# Antibody variants against an aryl carrier domain

The starting design is an antibody Fv that sits against a mostly helical patch of an aryl carrier domain-containing protein from Pseudonocardiaceae. All structures and binding effects here are predicted, not measured.

Target: MADELTLEAVREQVAELLYEDPSELTDDEDLIDWGLDSVRIMTLVEQWRKQGVQITFADLAERPTLADWWKVIEPKLG

Starting design: VH: EVTLKESGPALVKPTQTLTLTCTFSGFSLSTKDVRAGWIRQPPGKALEWLANILPKDKKYYNPSLKNRLTISKDTSKNQVVLTMTNMDPVDTATYYCARHSLLKISVWGQGTMVTVSS VL: DIQMTQSPSSLSASVGDRVTITCLASEDINDVLAWYQQKPGKAPKLLIYAADTLESGVPSRFSGSGSGTDYTLTISSLQPEDFATYYCQQLFDWPWTFGGGTKVEIK

Here is the predicted structure of the unmutated complex.
């Protein structure tokens, strides 16, 4: 089964980790403002690496917004 | 340029409640929310993190002190406030407020020395 | 809690010396480590974050390296203004924790 990651799936996973409604998270908001921390970022990295996305913590930590994360993730999809 | 200044009592008696205020300059809490926190340093000893407050009123506390600490913000006064209950002489320290991000503590206040003695 | 073990606790050095300070984390902190300089009576000052990224305005003689649990601060050629106490900090998981400090003294 090929699990292809989408921007909406990323939004849902982030919202779940933050205990927030996905519709409340806009693409350009700094996710740290919603309580995202390094442990939660690393949880996402490990989940996405299990799906075959070759991503690191450093890839995500510089600009933690959904839009910027998608720019890093999308080219790395198989 | 963002600066932070701590204010509060220099001397507190054991069992009393300490309230410390951190006032921001060069940054408005009413227009941008804050990632701020408190760190202390006993004389001649290492730094110890106490509490953080993040946007959306997310709060994190050092679990060794969790029942004693309250952090809050007052955007109308451009302030972050730390309250620490049941003070003891071992709590004697310089208390710093700080602005932080995911990867660093970028701005520190000058610190305020709090002595706890009977 | 993630424990940060910093070594040495103190060292004596001369101007021009290369100084190396080590910080060990009790578990992987994924490069989420910062280094601070503190002079007596002053607040700490950020030098390096993300293990190896130099903060703006910090002299290039300071560098950071390491990964996983083992991290190092290096001062390539010690200057008179570098005599201070240095702290590492992990910001990976709550509670945030600091190393015990390394006092760099004039020989």
């Amino acid at each position: 089964m090929a699990d292809e990651l989408t921007l909406e799936a990323v939004r849902e996973q982030v919202a779940e980790l933050l205990y927030e409604d996905p519709s409340e998270l806009t693409d350009d908001e700094d996710l740290i403002d919603w309580g995202l921390d390094s442990v939660r970022i690393m949880t996402l990295v490990e989940q996405w690496r299990k799906q075959g996305v070759q991503i690191t913590f450093a890839d995500l930590a510089e600009r933690p917004t959904l839009a910027d994360w998608w720019k890093v993730i999308e080219p790395k999809l198989g | 340029e963002v600066t932070l200044k701590e204010s509060g009592p220099a001397l507190v008696k054991p069992t009393q409640t300490l309230t410390l205020t951190c006032t921001f300059s060069g940054f408005s809490l009413s227009t941008k929310d804050v990632r701020a926190g408190w760190i202390r340093q006993p004389p001649g000893k290492a730094l110890e993190w106490l509490a953080n407050i993040l946007p959306k009123d997310k709060k994190y506390y050092n679990p060794s002190l969790k029942n004693r600490l309250t952090i809050s913000k007052d955007t109308s006064k451009n302030q972050v406030v730390l309250t620490m209950t049941n003070m003891d002489p071992v709590d004697t320290a310089t208390y710093y407020c700080a602005r932080h991000s995911l990867l660093k503590i970028s701005v520190w206040g000058q610190g305020t020395m709090v002595t706890v003695s009977s | 809690d993630i424990q940060m073990t910093q070594s040495p606790s103190s060292l004596s050095a001369s101007v021009g010396d290369r100084v190396t300070i080590t910080c060990l984390a009790s578990e992987d902190i994924n490069d989420v480590l910062a280094w601070y300089q503190q002079k007596p009576g002053k607040a700490p000052k950020l030098l390096i974050y993300a293990a190896d990224t130099l903060e703006s305005g910090v002299p290039s003689r300071f560098s950071g390296s390491g990964s996983g649990t083992d991290y190092t601060l290096t001062i390539s050629s010690l200057q008179p203004e570098d005599f201070a106490t240095y702290y590492c900090q992990q910001l990976f998981d709550w509670p945030w924790t600091f190393g015990g400090g390394t006092k760099v003294e004039i020989k």

Numbering runs sequentially along each chain, not by an antibody scheme. Heavy R35 and K58 pair with acidic target residues, heavy L102 lies among target I32, I41 and A61, and the light chain covers target S38, V39 and M42. Each round mutates the running best, initially this design, and is compared with it.

## Round 1: light F92N

Light F92 rests against target S38, V39 and M42, with a backbone hydrogen bond to V39. What does asparagine do to predicted binding?

Result: Greatly reduced predicted binding, with no reliable pose. The small polar group probably cannot replace the ring's nonpolar packing.

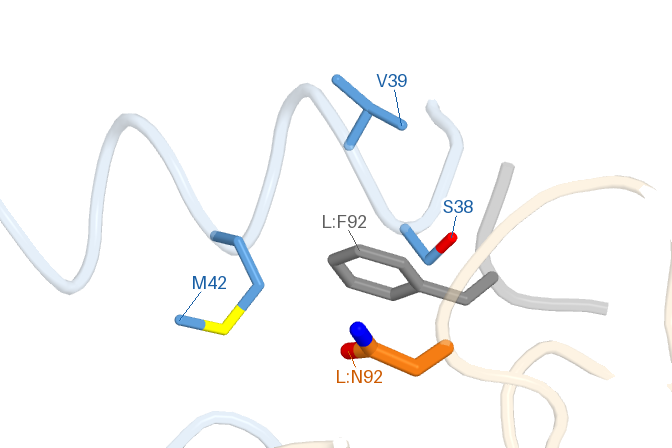
Light F92N, with the old side chain gray, the new one orange, and target S38, V39 and M42 blue. Throughout, dashed lines are the polar contacts of just the one model drawn; a bond that most other predictions lack is treated as absent in the text.

## Round 2: heavy L102D/light L91T

Heavy L102 touches target I32, D37, S38, I41 and A61, while light L91's backbone hydrogen-bonds to S38. Is this variant predicted to be stronger, weaker or unchanged?

Result: A much weaker predicted binder, with an uncertain pose. Burying a negative charge beside target D37 is plausibly costly, though neither mutation is isolated.

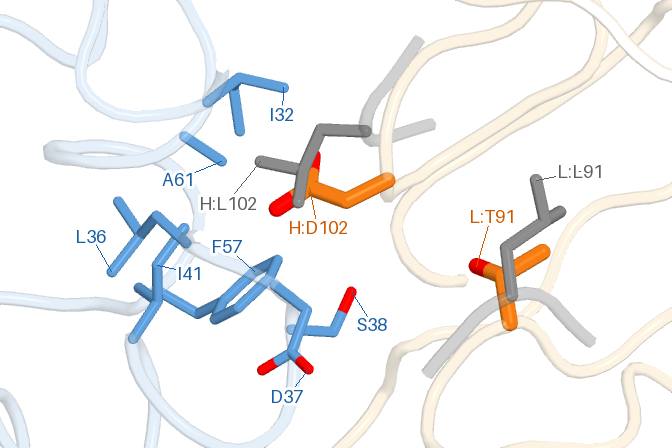
Heavy L102D/light L91T with target I32, D37, S38, I41 and A61.

## Round 3: heavy P55S/L102V

Heavy P55 leans on target D33, and heavy L102 reaches target I32, I41 and A61. Would serine and valine strengthen the modelled grip?

Result: No, the modelled grip weakens sharply, and no dependable pose emerges. Valine may be too short to fill leucine's place, but serine could also contribute.

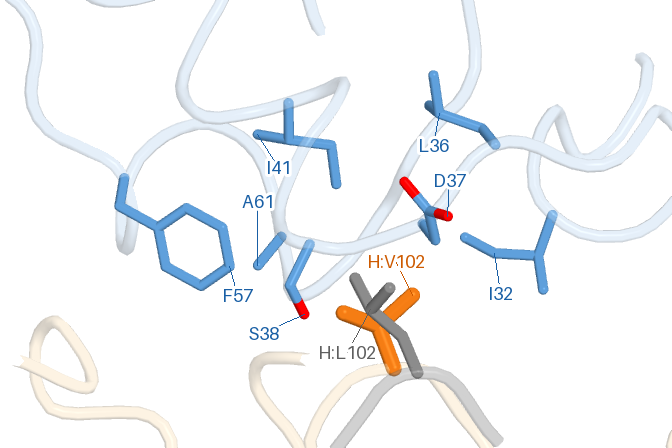
Heavy L102V with target I32, I41 and A61.

## Round 4: heavy P55S

Here only heavy P55, against target D33, changes. How does predicted binding respond to serine?

Result: Reduced predicted binding, without a trustworthy pose. Proline's rigidity may help shape the loop. The milder loss suggests that heavy L102V adds its own cost in round 3.

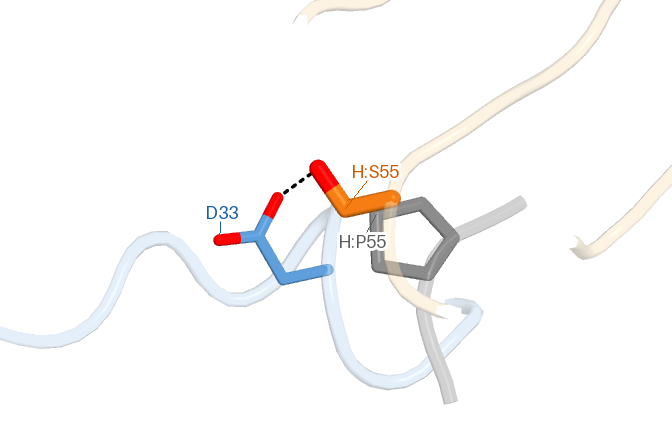
Heavy P55S with target D33.

## Round 5: heavy R35Y

Heavy R35 forms salt bridges with target D30 and D33 and touches I32. Does tyrosine make a stronger, weaker or equivalent predicted binder?

Result: A weaker predicted binder. Its contacts are uncertain, but neutral tyrosine cannot form those salt bridges, a likely reason for the loss.

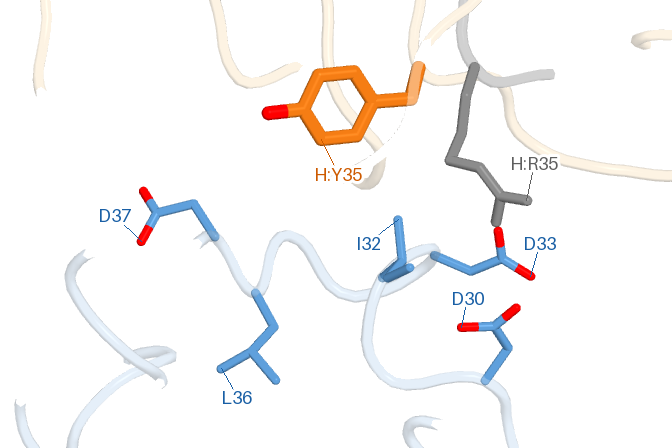
Heavy R35Y with target D30, I32 and D33.

## Round 6: light N30S

Light N30 lies against target M42. Would serine tighten the predicted hold?

Result: No, the predicted hold is far weaker, and the antibody cannot be placed reliably. Serine may be too small to reach the methionine.

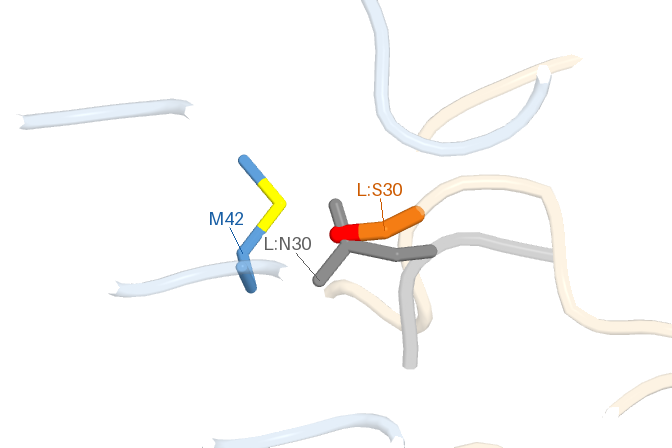
Light N30S with target M42.

## Round 7: heavy K56Y/light D93L

Heavy K56 contacts target W34, and light D93 contacts target V39. What is the computed effect of tyrosine and leucine here?

Result: Greatly reduced computed binding. With two charges removed together and no dependable pose, the cause stays open.

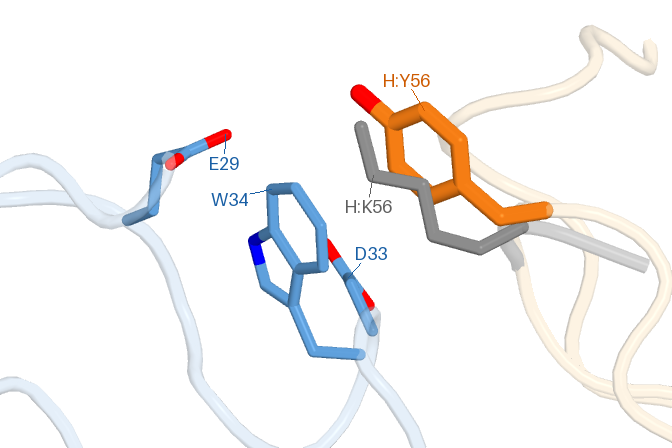
Heavy K56Y, laid onto the earlier design's pose, with target E29, D33 and W34.

## Round 8: heavy P55R/Y60R

Heavy P55 meets target D33, while heavy Y60 only grazes target G35. Do two arginines give stronger, weaker or unchanged predicted binding?

Result: A stronger predicted binder, which becomes the running best. Heavy R55 forms salt bridges with target E29 and D33. Heavy R60 pairs with target D37 and hydrogen-bonds to the G35 backbone, although the target's positive R40 is close. Heavy L54, heavy K56 and light W94 also gain packing. Positive charge probably suits this acidic surface, but this round cannot apportion the credit.

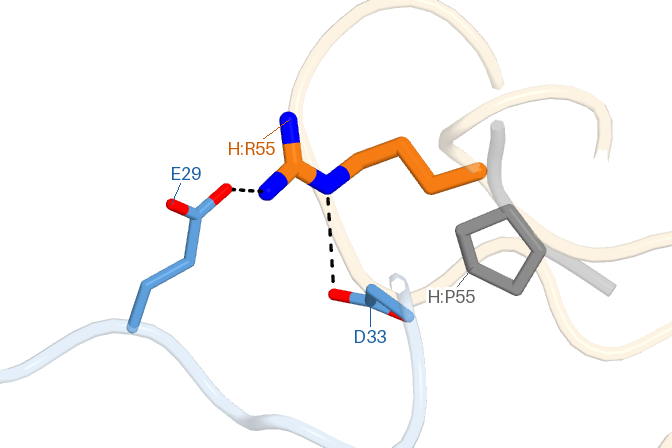
Heavy P55R with target E29 and D33.

## Round 9: light V32Y

Light V32 nestles against target S38 and F57. Would tyrosine strengthen the modelled grip?

Result: No, the modelled grip is much weaker and the pose uncertain. The large ring probably crowds a space that accommodates valine.

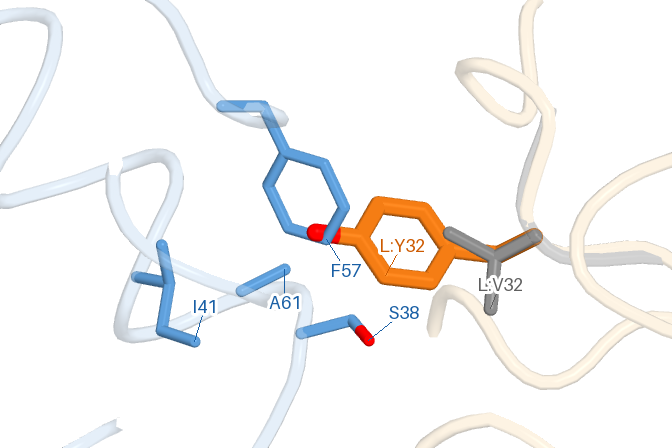
Light V32Y, laid onto the earlier design's pose, with target S38, I41, F57 and A61.

## Round 10: light N30V

In the running best, light N30 only brushes target M42 and F57. What does valine do to predicted binding?

Result: Enhanced predicted binding, and the mutation joins the running best. Light V30 packs against both residues. A compact nonpolar group likely suits methionine and phenylalanine better than polar asparagine or serine does.

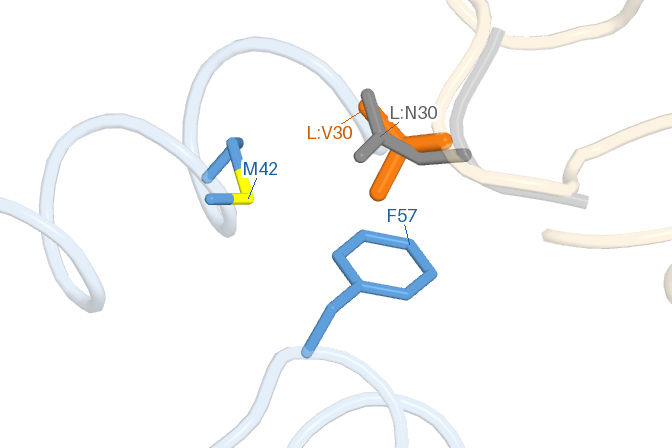
Light N30V with target M42 and F57.

## Round 11: light L91N

Light L91 now makes only marginal contact with target S38. Is the asparagine variant predicted to be stronger, weaker or unchanged?

Result: Essentially no predicted change, so leucine stays. The contact remains marginal, suggesting that this side chain contributes little directly. Light W94 loses its contacts with target D37, and light D93 comes near that like charge, without evident cost.

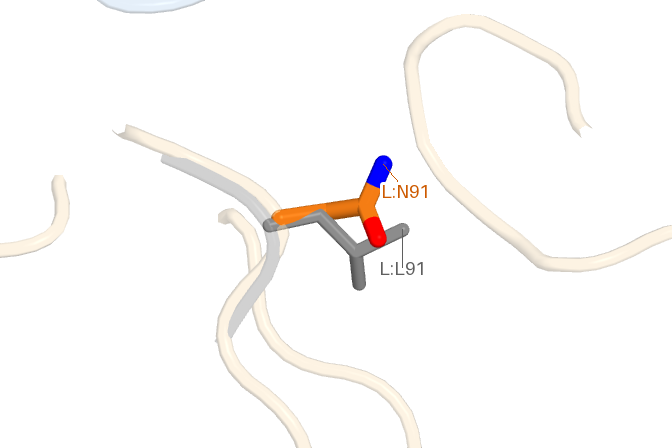
Light L91N, with no target residue near enough to draw.

## Round 12: light D93E

Light D93 sits against target V39. Would the longer glutamate improve the predicted grip?

Result: No, it weakens the predicted grip. Light E93 still touches target V39, but light F92 loses its backbone bond to V39, and light V32 leaves target S38. The extra length may shift the light chain's fit, outweighing new salt bridges from heavy K56 to target E20 and E24.

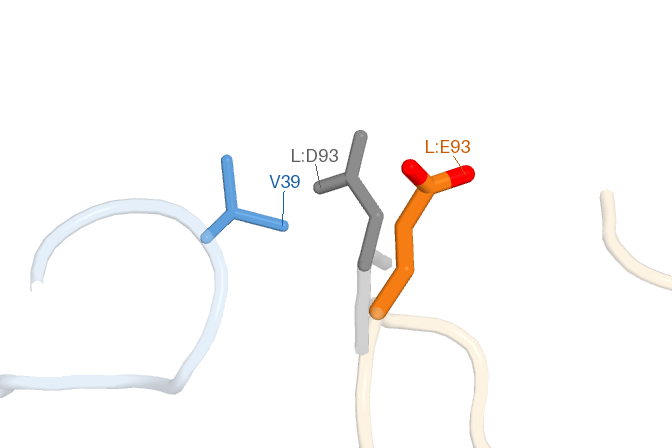
Light D93E with target V39.

## Round 13: heavy R60Y

Heavy R60 pairs with target D37 and bonds to the G35 backbone, near target R40. How does restoring tyrosine affect computed binding?

Result: Greatly reduced computed binding. Tyrosine keeps the hydrogen bond but gives up the salt bridge. Heavy L102 and light V32 lose target S38, and light F92 loses its backbone bond to target V39. The charge pair appears to anchor the interface.

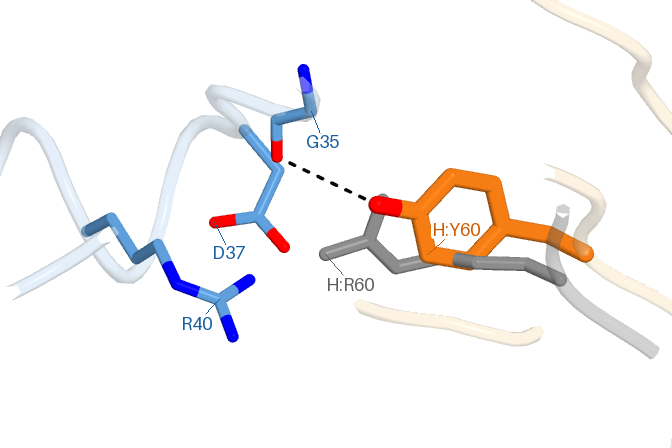
Heavy R60Y with target G35, D37 and R40.

## Round 14: heavy K58H

Heavy K58 forms a salt bridge with target E20 and lies along W34. Does histidine make a stronger, weaker or equivalent predicted binder?

Result: A much weaker predicted binder. Histidine still touches target W34 and hydrogen-bonds to its backbone and to E20. Being mostly neutral, it probably cannot replace lysine's charge, even though heavy K56 gains salt bridges to target E20 and E24.

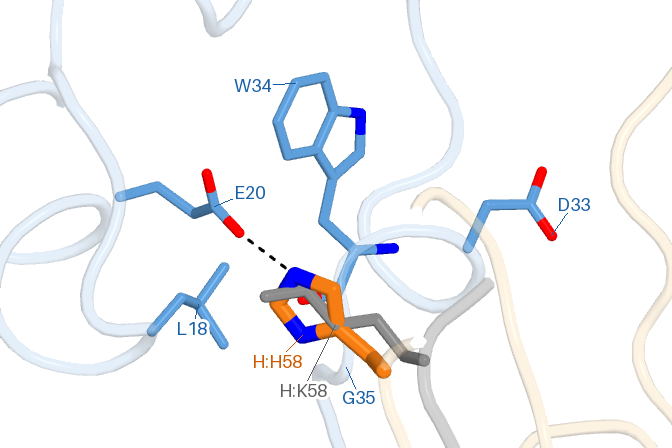
Heavy K58H with target E20 and W34.

## Round 15: light V30L/D93F

Light V30 contacts target M42 and F57, and light D93 contacts target V39. Would leucine and phenylalanine strengthen the modelled hold?

Result: No, the modelled hold weakens greatly. Light L30 keeps only target M42, and light F93 finds no consistent partner. Heavy L102 loses target S38, and heavy L103 loses target F57. Added bulk at either position may disturb the fit.

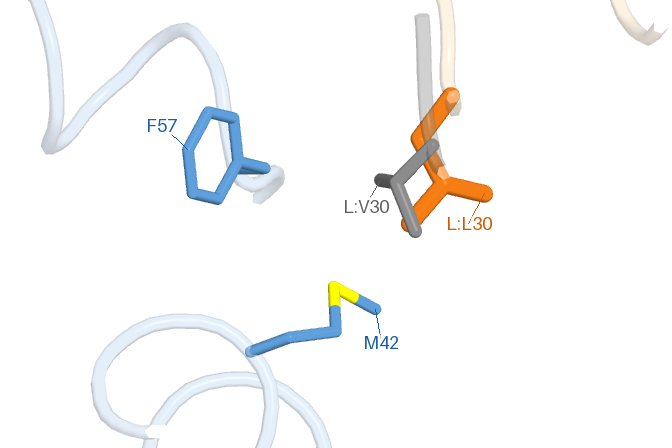
Light V30L with target M42 and F57.

## Round 16: heavy R55P

Heavy R55 forms salt bridges with target E29 and D33. What does restoring proline do to predicted binding?

Result: Enhanced predicted binding, giving a new running best. Proline keeps the packing against target D33 but loses both bridges, so contacts do not explain the gain. Loop rigidity might, consistent with round 4. Together with round 13, this points to heavy R60 as the source of round 8's improvement.

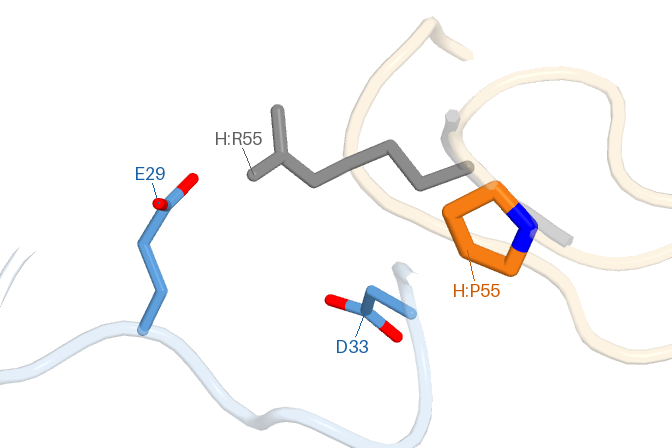
Heavy R55P with target E29 and D33.

## Round 17: heavy P55Y/light V32H

Heavy P55 rests on target D33, and light V32 on target S38 and F57. Is this variant predicted to be stronger, weaker or unchanged?

Result: A much weaker predicted binder. Both replacements keep those contacts, and histidine adds a hydrogen bond to target S38. However, heavy L102, heavy L103 and light V30 lose target I41, F57 and M42, respectively. Either ring might displace this nonpolar packing.

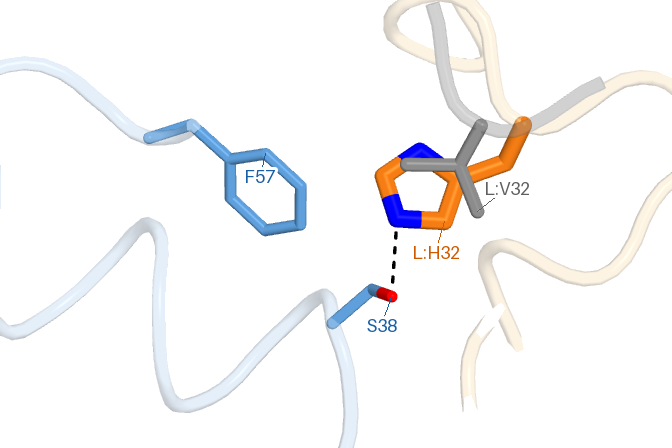
Light V32H with target S38 and F57.

## The final design: heavy Y60R/light N30V

The best design overall comes from round 16. It carries heavy Y60R/light N30V, has a confidently modelled interface, and is predicted to bind far better than the start.

Final design: VH: EVTLKESGPALVKPTQTLTLTCTFSGFSLSTKDVRAGWIRQPPGKALEWLANILPKDKKRYNPSLKNRLTISKDTSKNQVVLTMTNMDPVDTATYYCARHSLLKISVWGQGTMVTVSS VL: DIQMTQSPSSLSASVGDRVTITCLASEDIVDVLAWYQQKPGKAPKLLIYAADTLESGVPSRFSGSGSGTDYTLTISSLQPEDFATYYCQQLFDWPWTFGGGTKVEIK

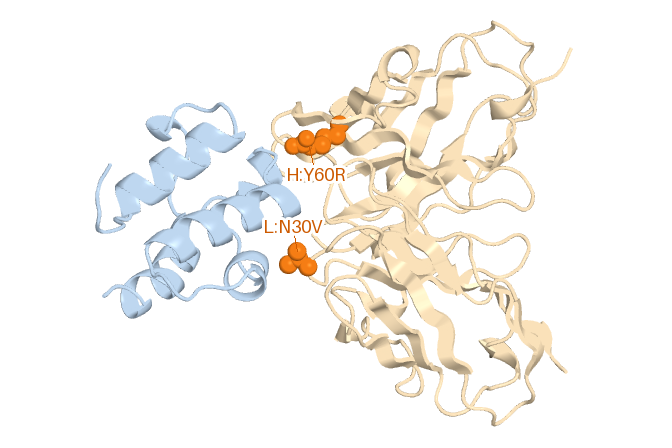
The final complex, with the target pale blue, the binder pale orange, and heavy R60 and light V30 as orange spheres.

## What this target wants

The predictions favor positive charge facing particular target acids: heavy R35 at D30 and D33, heavy K58 at E20, and heavy R60 at D37. Extra salt bridges do not always help, since heavy position 55 fares better with proline than with arginine.

On the nonpolar surface, they favor closely fitted hydrophobic side chains: heavy L102 among target I32, I41 and A61, light F92 over target V39 and M42, and compact valines at light 30 and 32 beside target F57. Light 93 prefers aspartate to glutamate, while light 91 tolerates asparagine.

They argue against neutralizing the three anchoring charges, shortening or charging heavy L102, putting small polar groups at light 30 or 92, and crowding light 32 with a ring.